The starting design is a 93-residue helical minibinder that lies against arsenate reductase mainly through its second helix. All structures and binding effects described here come from computation, not measurement.

Target sequence: MHLYGLKNCSTCKKAINWLDGHAVEYVFTDYREVPLAASDLVRYAQHLGGWEKLVNRASPTWRKLDAAEQAAVSDEQWTSLIARNPTLVRRPLTVYADGSVSTGFNEARFAKKLQGE

Starting design: GNLSEFVNYEERARARFSRRLRRAYERHAEEIEEALQVLNMYVDEMTAENFRREARFMRRAYERILREAPPEVREVLRALYRQLMADLRRAAR

Along that helix, the binder's Val38, Met41 and Tyr42 rest against the target's Asn56–Pro60 stretch. Acidic residues on three binder helices form salt bridges with the target's Lys14, Arg63, Lys64, Arg90, Arg91 and Arg109. Each step applies substitutions to the best design so far and is compared with it.

## Step 1: Positions 10 and 45

The binder's Glu10 pairs with the target's Lys14, while Glu45 touches its Pro60, Thr61 and Lys64. What follows from Glu10 to Val with Glu45 to Ala?

Result: The design ranks far lower, and no reliable binding arrangement emerges. Losing two salt bridges is a plausible cause, though the substitutions cannot be judged separately.

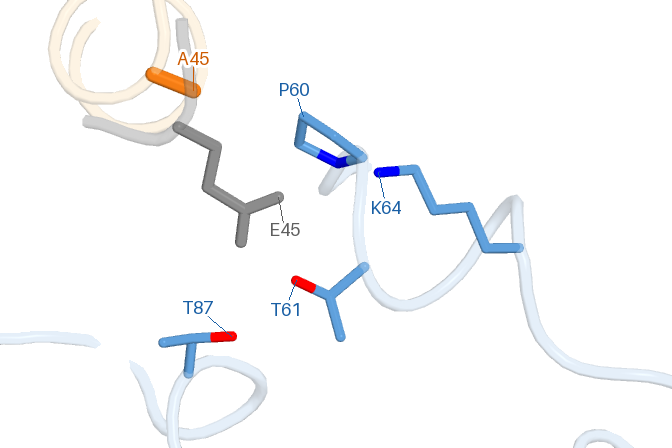
Glu45 to Ala near Pro60, Thr61 and Lys64, with the old side chain gray, the new one orange and target residues blue. In every panel, a dashed line is a polar contact in that particular model; the text counts only contacts that most of the models share.

## Step 2: Position 44

Asp44 lies against the target's Cys9 and forms a salt bridge with its Arg91. How does Asp44 to Leu fare?

Result: It is predicted to be strongly deleterious, leaving the binder's placement uncertain. Leucine's nonpolar bulk may fit poorly in this polar spot.

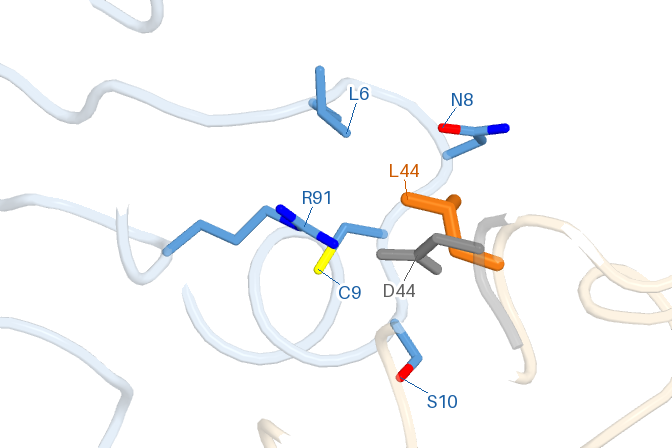
Asp44 to Leu near the target's Cys9 and Arg91.

## Step 3: Position 33

Glu33 forms a salt bridge with the target's Lys14. What does Glu33 to Arg do?

Result: This is expected to hurt badly, and the complex cannot be modelled with confidence. A long, positive side chain is probably repelled by that lysine.

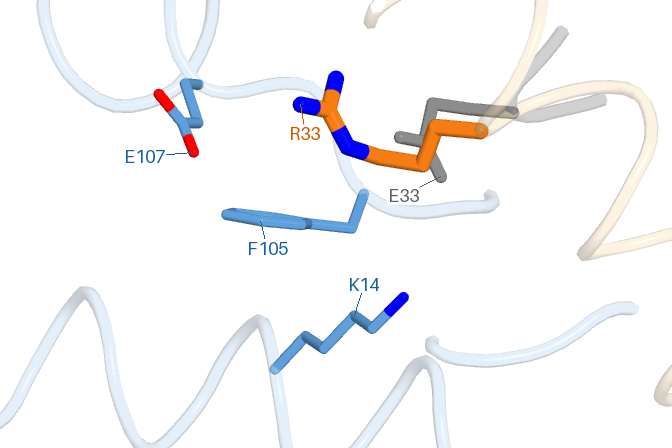
Glu33 to Arg near the target's Lys14 and Phe105.

## Step 4: Positions 41 and 44

Met41 sits against the target's Asn56, Ser59 and Arg91, and Asp44 against its Cys9 and Arg91. What comes of Met41 to Ser with Asp44 to Ala?

Result: The design ranks far higher, and both substitutions are carried forward. Ser41 touches the target's Ser59, while Ala44 meets Cys9 and makes a backbone hydrogen bond to Asn8. Smaller side chains may let the helix settle better, though this step cannot apportion the credit.

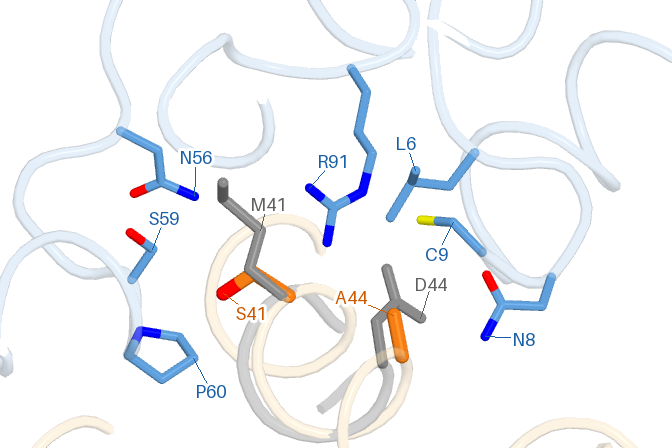
Met41 to Ser and Asp44 to Ala near the target's Asn8, Cys9, Ser59 and Arg91.

## Step 5: Positions 38 and 41

Val38 rests on the target's Ala58, and Ser41 on its Ser59. What is the effect of Val38 to Thr with Ser41 to Glu?

Result: The pair is predicted to be strongly deleterious. Thr38 adds a hydrogen bond to the target's Asn56 and Glu41 a salt bridge to its Arg91, but the binder's Ser4 loses its bonds to the target's Asn8. Renewed bulk at 41 may outweigh the gains, and Thr38 could contribute too.

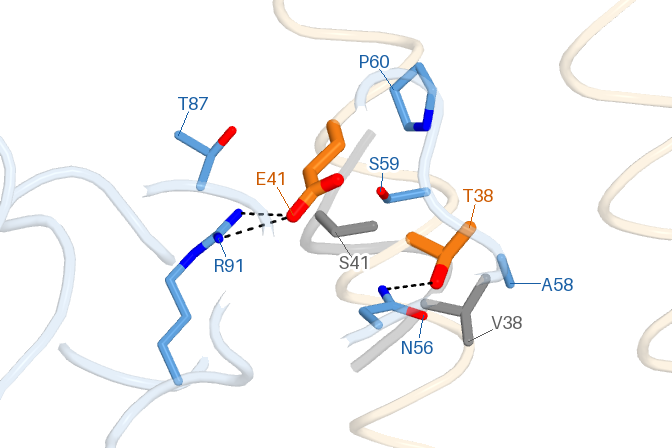
Val38 to Thr and Ser41 to Glu near the target's Asn56, Ala58 and Arg91.

## Step 6: Position 42

Tyr42 lies over the target's Ser59 and Pro60. How does Tyr42 to Trp compare?

Result: It ranks much lower, with no dependable model of the complex. The larger ring system may not fit against this surface.

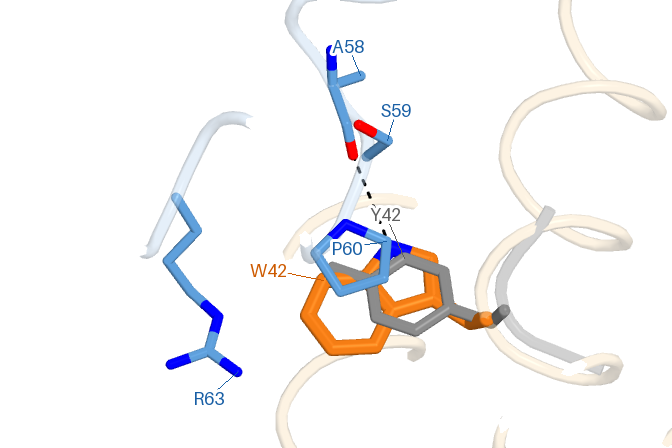
Tyr42 to Trp near the target's Ser59 and Pro60.

## Step 7: Positions 41 and 44

Ser41 touches the target's Ser59, and Ala44 its Asn8 and Cys9. What happens with Ser41 to Glu and Ala44 to Asp?

Result: Together they are expected to hurt greatly. Glu41 meets the target's Asn56 and Asp44 hydrogen-bonds to its Ser10, while the binder's Ser4 and Glu33 lose contacts. Glu41, shared with step 5, is the likelier cause.

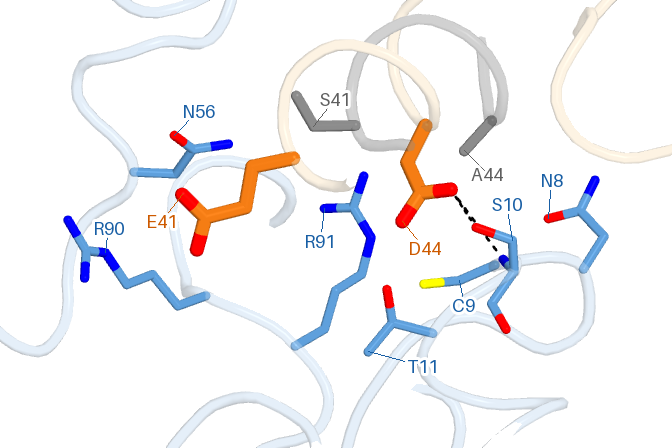
Ser41 to Glu and Ala44 to Asp near the target's Cys9, Ser10 and Asn56.

## Step 8: Position 37

Gln37 now lies against the target's Arg90 and hydrogen-bonds to the backbone of its Arg91. What does Gln37 to Asn change?

Result: The ranking falls sharply. Asn37 only grazes the target's Thr11, Gly104 and Phe105. One carbon shorter, it probably cannot reach glutamine's backbone partner.

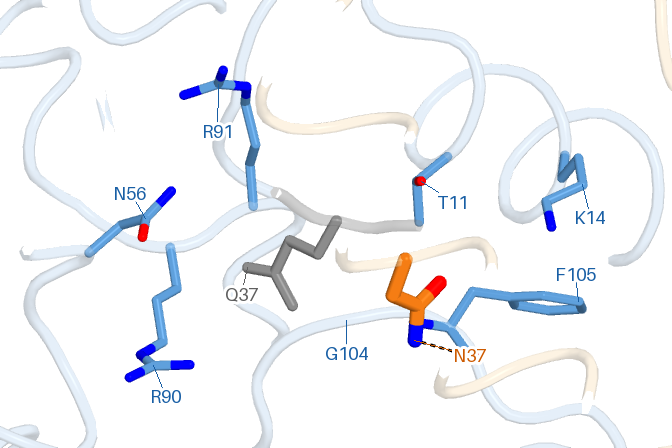
Gln37 to Asn near the target's Arg90, Arg91 and Gly104.

## Step 9: Positions 33 and 42

Glu33 pairs with the target's Lys14, and Tyr42 covers its Ser59 and Pro60. How do Glu33 to Asp and Tyr42 to Trp fare together?

Result: The combination ranks far lower and has no convincing placement. Trp42 did this alone in step 6, so little is learned about Asp33.

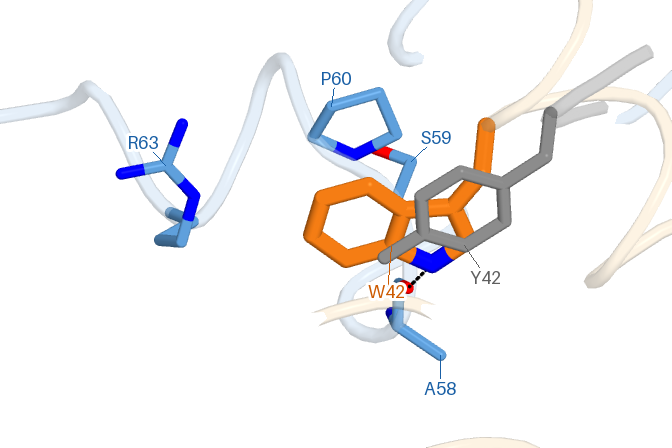
Tyr42 to Trp beside the target's Ser59, Pro60 and Arg63.

## Step 10: Position 10

Glu10 leans on the target's Lys14 and forms a salt bridge with it. What follows from Glu10 to Gln?

Result: A strongly deleterious effect is predicted. Gln10 hydrogen-bonds to the target's Ser10 and Thr11 instead. Since the two side chains are similar in shape, the lost charge probably matters.

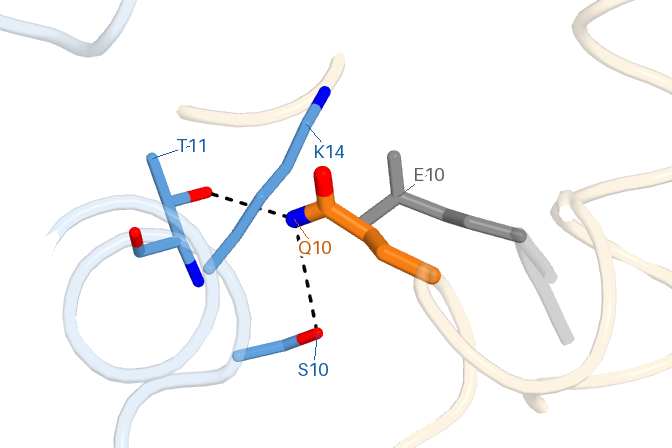
Glu10 to Gln near the target's Ser10, Thr11 and Lys14.

## Step 11: Position 14

The binder's Arg14 makes no lasting contact with the target. What does Arg14 to Lys do?

Result: It is predicted to be neutral and is not kept. The lysine preserves the charge and likewise finds no steady partner, which likely explains the tie.

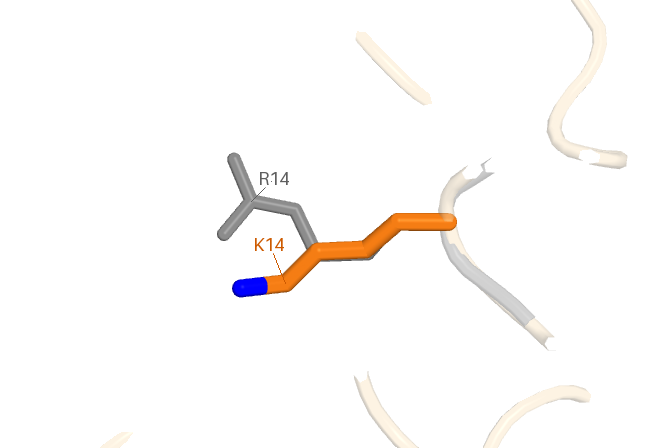
The binder's Arg14 to Lys, with no target residue close enough to draw.

## Step 12: Positions 34 and 54

Glu34 pairs with the target's Arg90, and Glu54 with its Arg63 and Lys64. What comes of Glu34 to Asp with Glu54 to Leu?

Result: The design ranks far lower, and its position on the target is unresolved. Shortening one acid and removing the other may disrupt these salt bridges, but either substitution could be responsible.

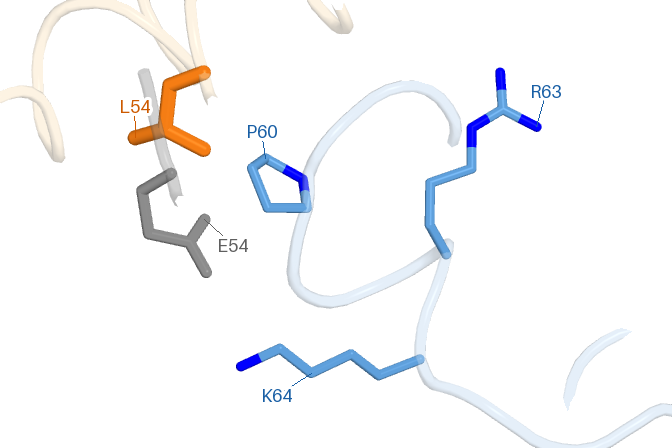
Glu54 to Leu near the target's Arg63 and Lys64.

## Step 13: Positions 42 and 57

Tyr42 rests on the target's Ser59 and Pro60, and Phe57 on its Arg63. What about Tyr42 to Arg with Phe57 to Met?

Result: These are expected to hurt severely, and no trustworthy complex emerges. Losing two aromatic rings or adding positive charge near the target's Arg63 could each explain it.

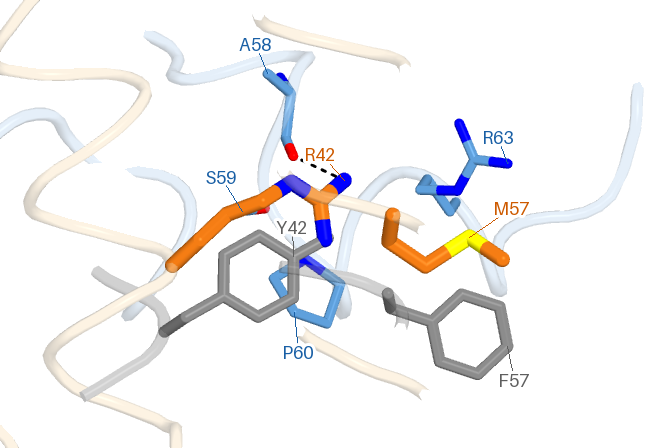
Tyr42 to Arg and Phe57 to Met near the target's Pro60 and Arg63.

## Step 14: Position 44

Ala44 contacts the target's Asn8 and Cys9. How does Ala44 to Asp fare alone?

Result: The ranking is about the same, so Ala44 stays. Asp44 bonds to the target's Ser10 and regains the Arg91 salt bridge, without evident benefit. This tie points to Ser41 as the source of the gain in step 4, and to Glu41 as the source of the loss in step 7.

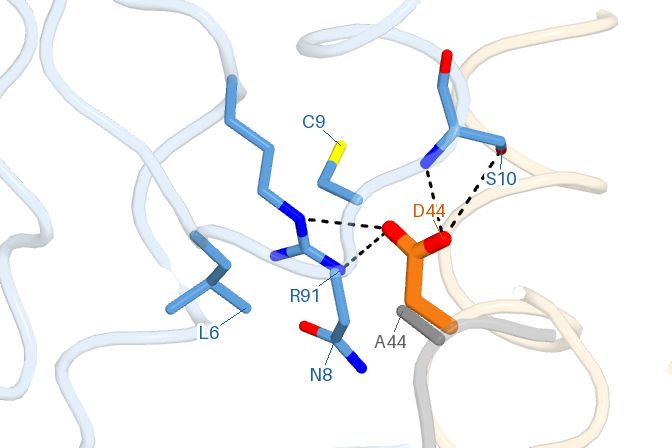
Ala44 to Asp near the target's Cys9, Ser10 and Arg91.

## Step 15: Positions 36 and 45

Leu36 brushes the target's Thr11 and Lys14, while Glu45 now bonds to its Arg32, Thr61 and Thr87. What follows from Leu36 to Glu with Glu45 to Asp?

Result: The pair is predicted to be neutral and is set aside. Glu36 takes over the salt bridge to the target's Lys14 from Glu33. Asp45 keeps the one to Arg32 but loses both threonines, so gains and losses may cancel.

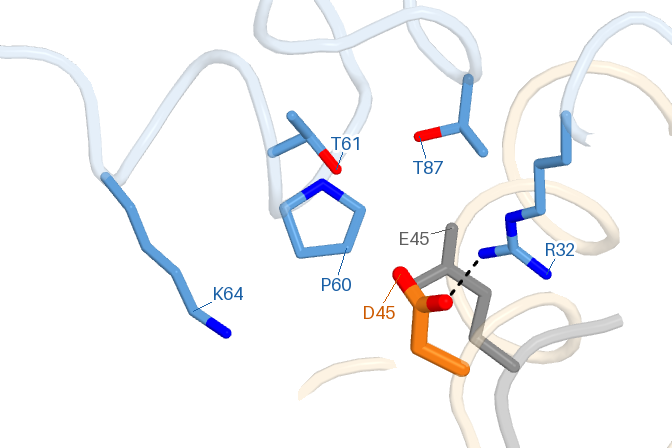
Glu45 to Asp near the target's Arg32, Thr61 and Thr87.

## Step 16: Position 33

Glu33 forms a salt bridge with the target's Lys14. What does Glu33 to Asp do alone?

Result: It is predicted to be beneficial and is kept. Asp33 sits against the target's Gly104 and hydrogen-bonds to the backbone of its Phe105. The shorter acid may suit this loop better, while the binder's Glu10 still pairs with the target's Lys14. The loss in step 9 therefore probably comes from Trp42.

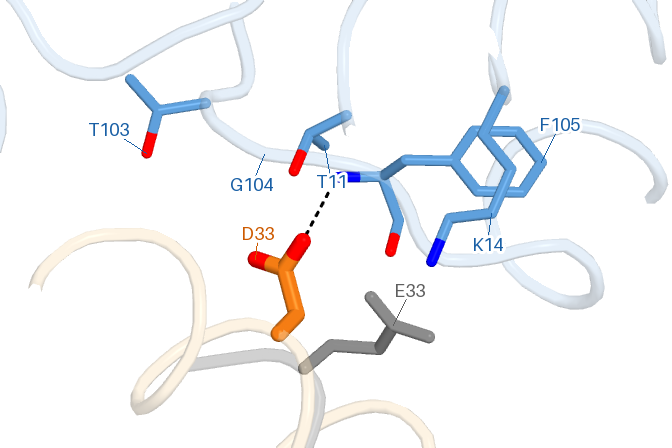
Glu33 to Asp near the target's Lys14, Gly104 and Phe105.

## The final design

The best design overall carries Glu33 to Asp, Met41 to Ser and Asp44 to Ala. It ranks far higher than the start, and its interface is modelled with confidence.

Final sequence: GNLSEFVNYEERARARFSRRLRRAYERHAEEIDEALQVLNSYVAEMTAENFRREARFMRRAYERILREAPPEVREVLRALYRQLMADLRRAAR

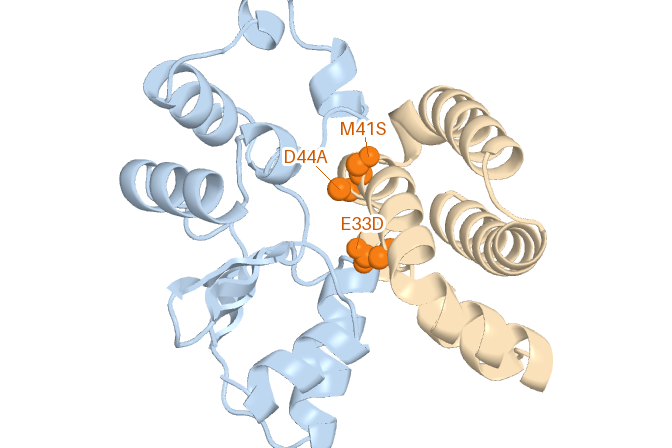
The whole final complex, with the target pale blue, the binder pale orange and side chains that differ from the start as orange spheres.

## What this target wants

The predictions favor a closely fitting central helix flanked by acids that meet the target's positive charges. On the binder, they favor a small serine at 41, glutamine at 37 to reach the target's Arg91 backbone, and tyrosine at 42 over its Pro60. Position 44 accepts alanine or aspartate. Aspartate at 33 suits the target's Gly104–Phe105 loop, and glutamate at 10 suits its Lys14.

The binder's Glu34, Glu54, Phe57, Val38 and an acid at 45 also appear to support the interface, though they are only tested in paired substitutions.

The predictions disfavor long side chains at 41, leucine at 44, tryptophan at 42, asparagine at 37, arginine at 33 and loss of charge at 10. An added salt bridge alone does not ensure stronger predicted binding.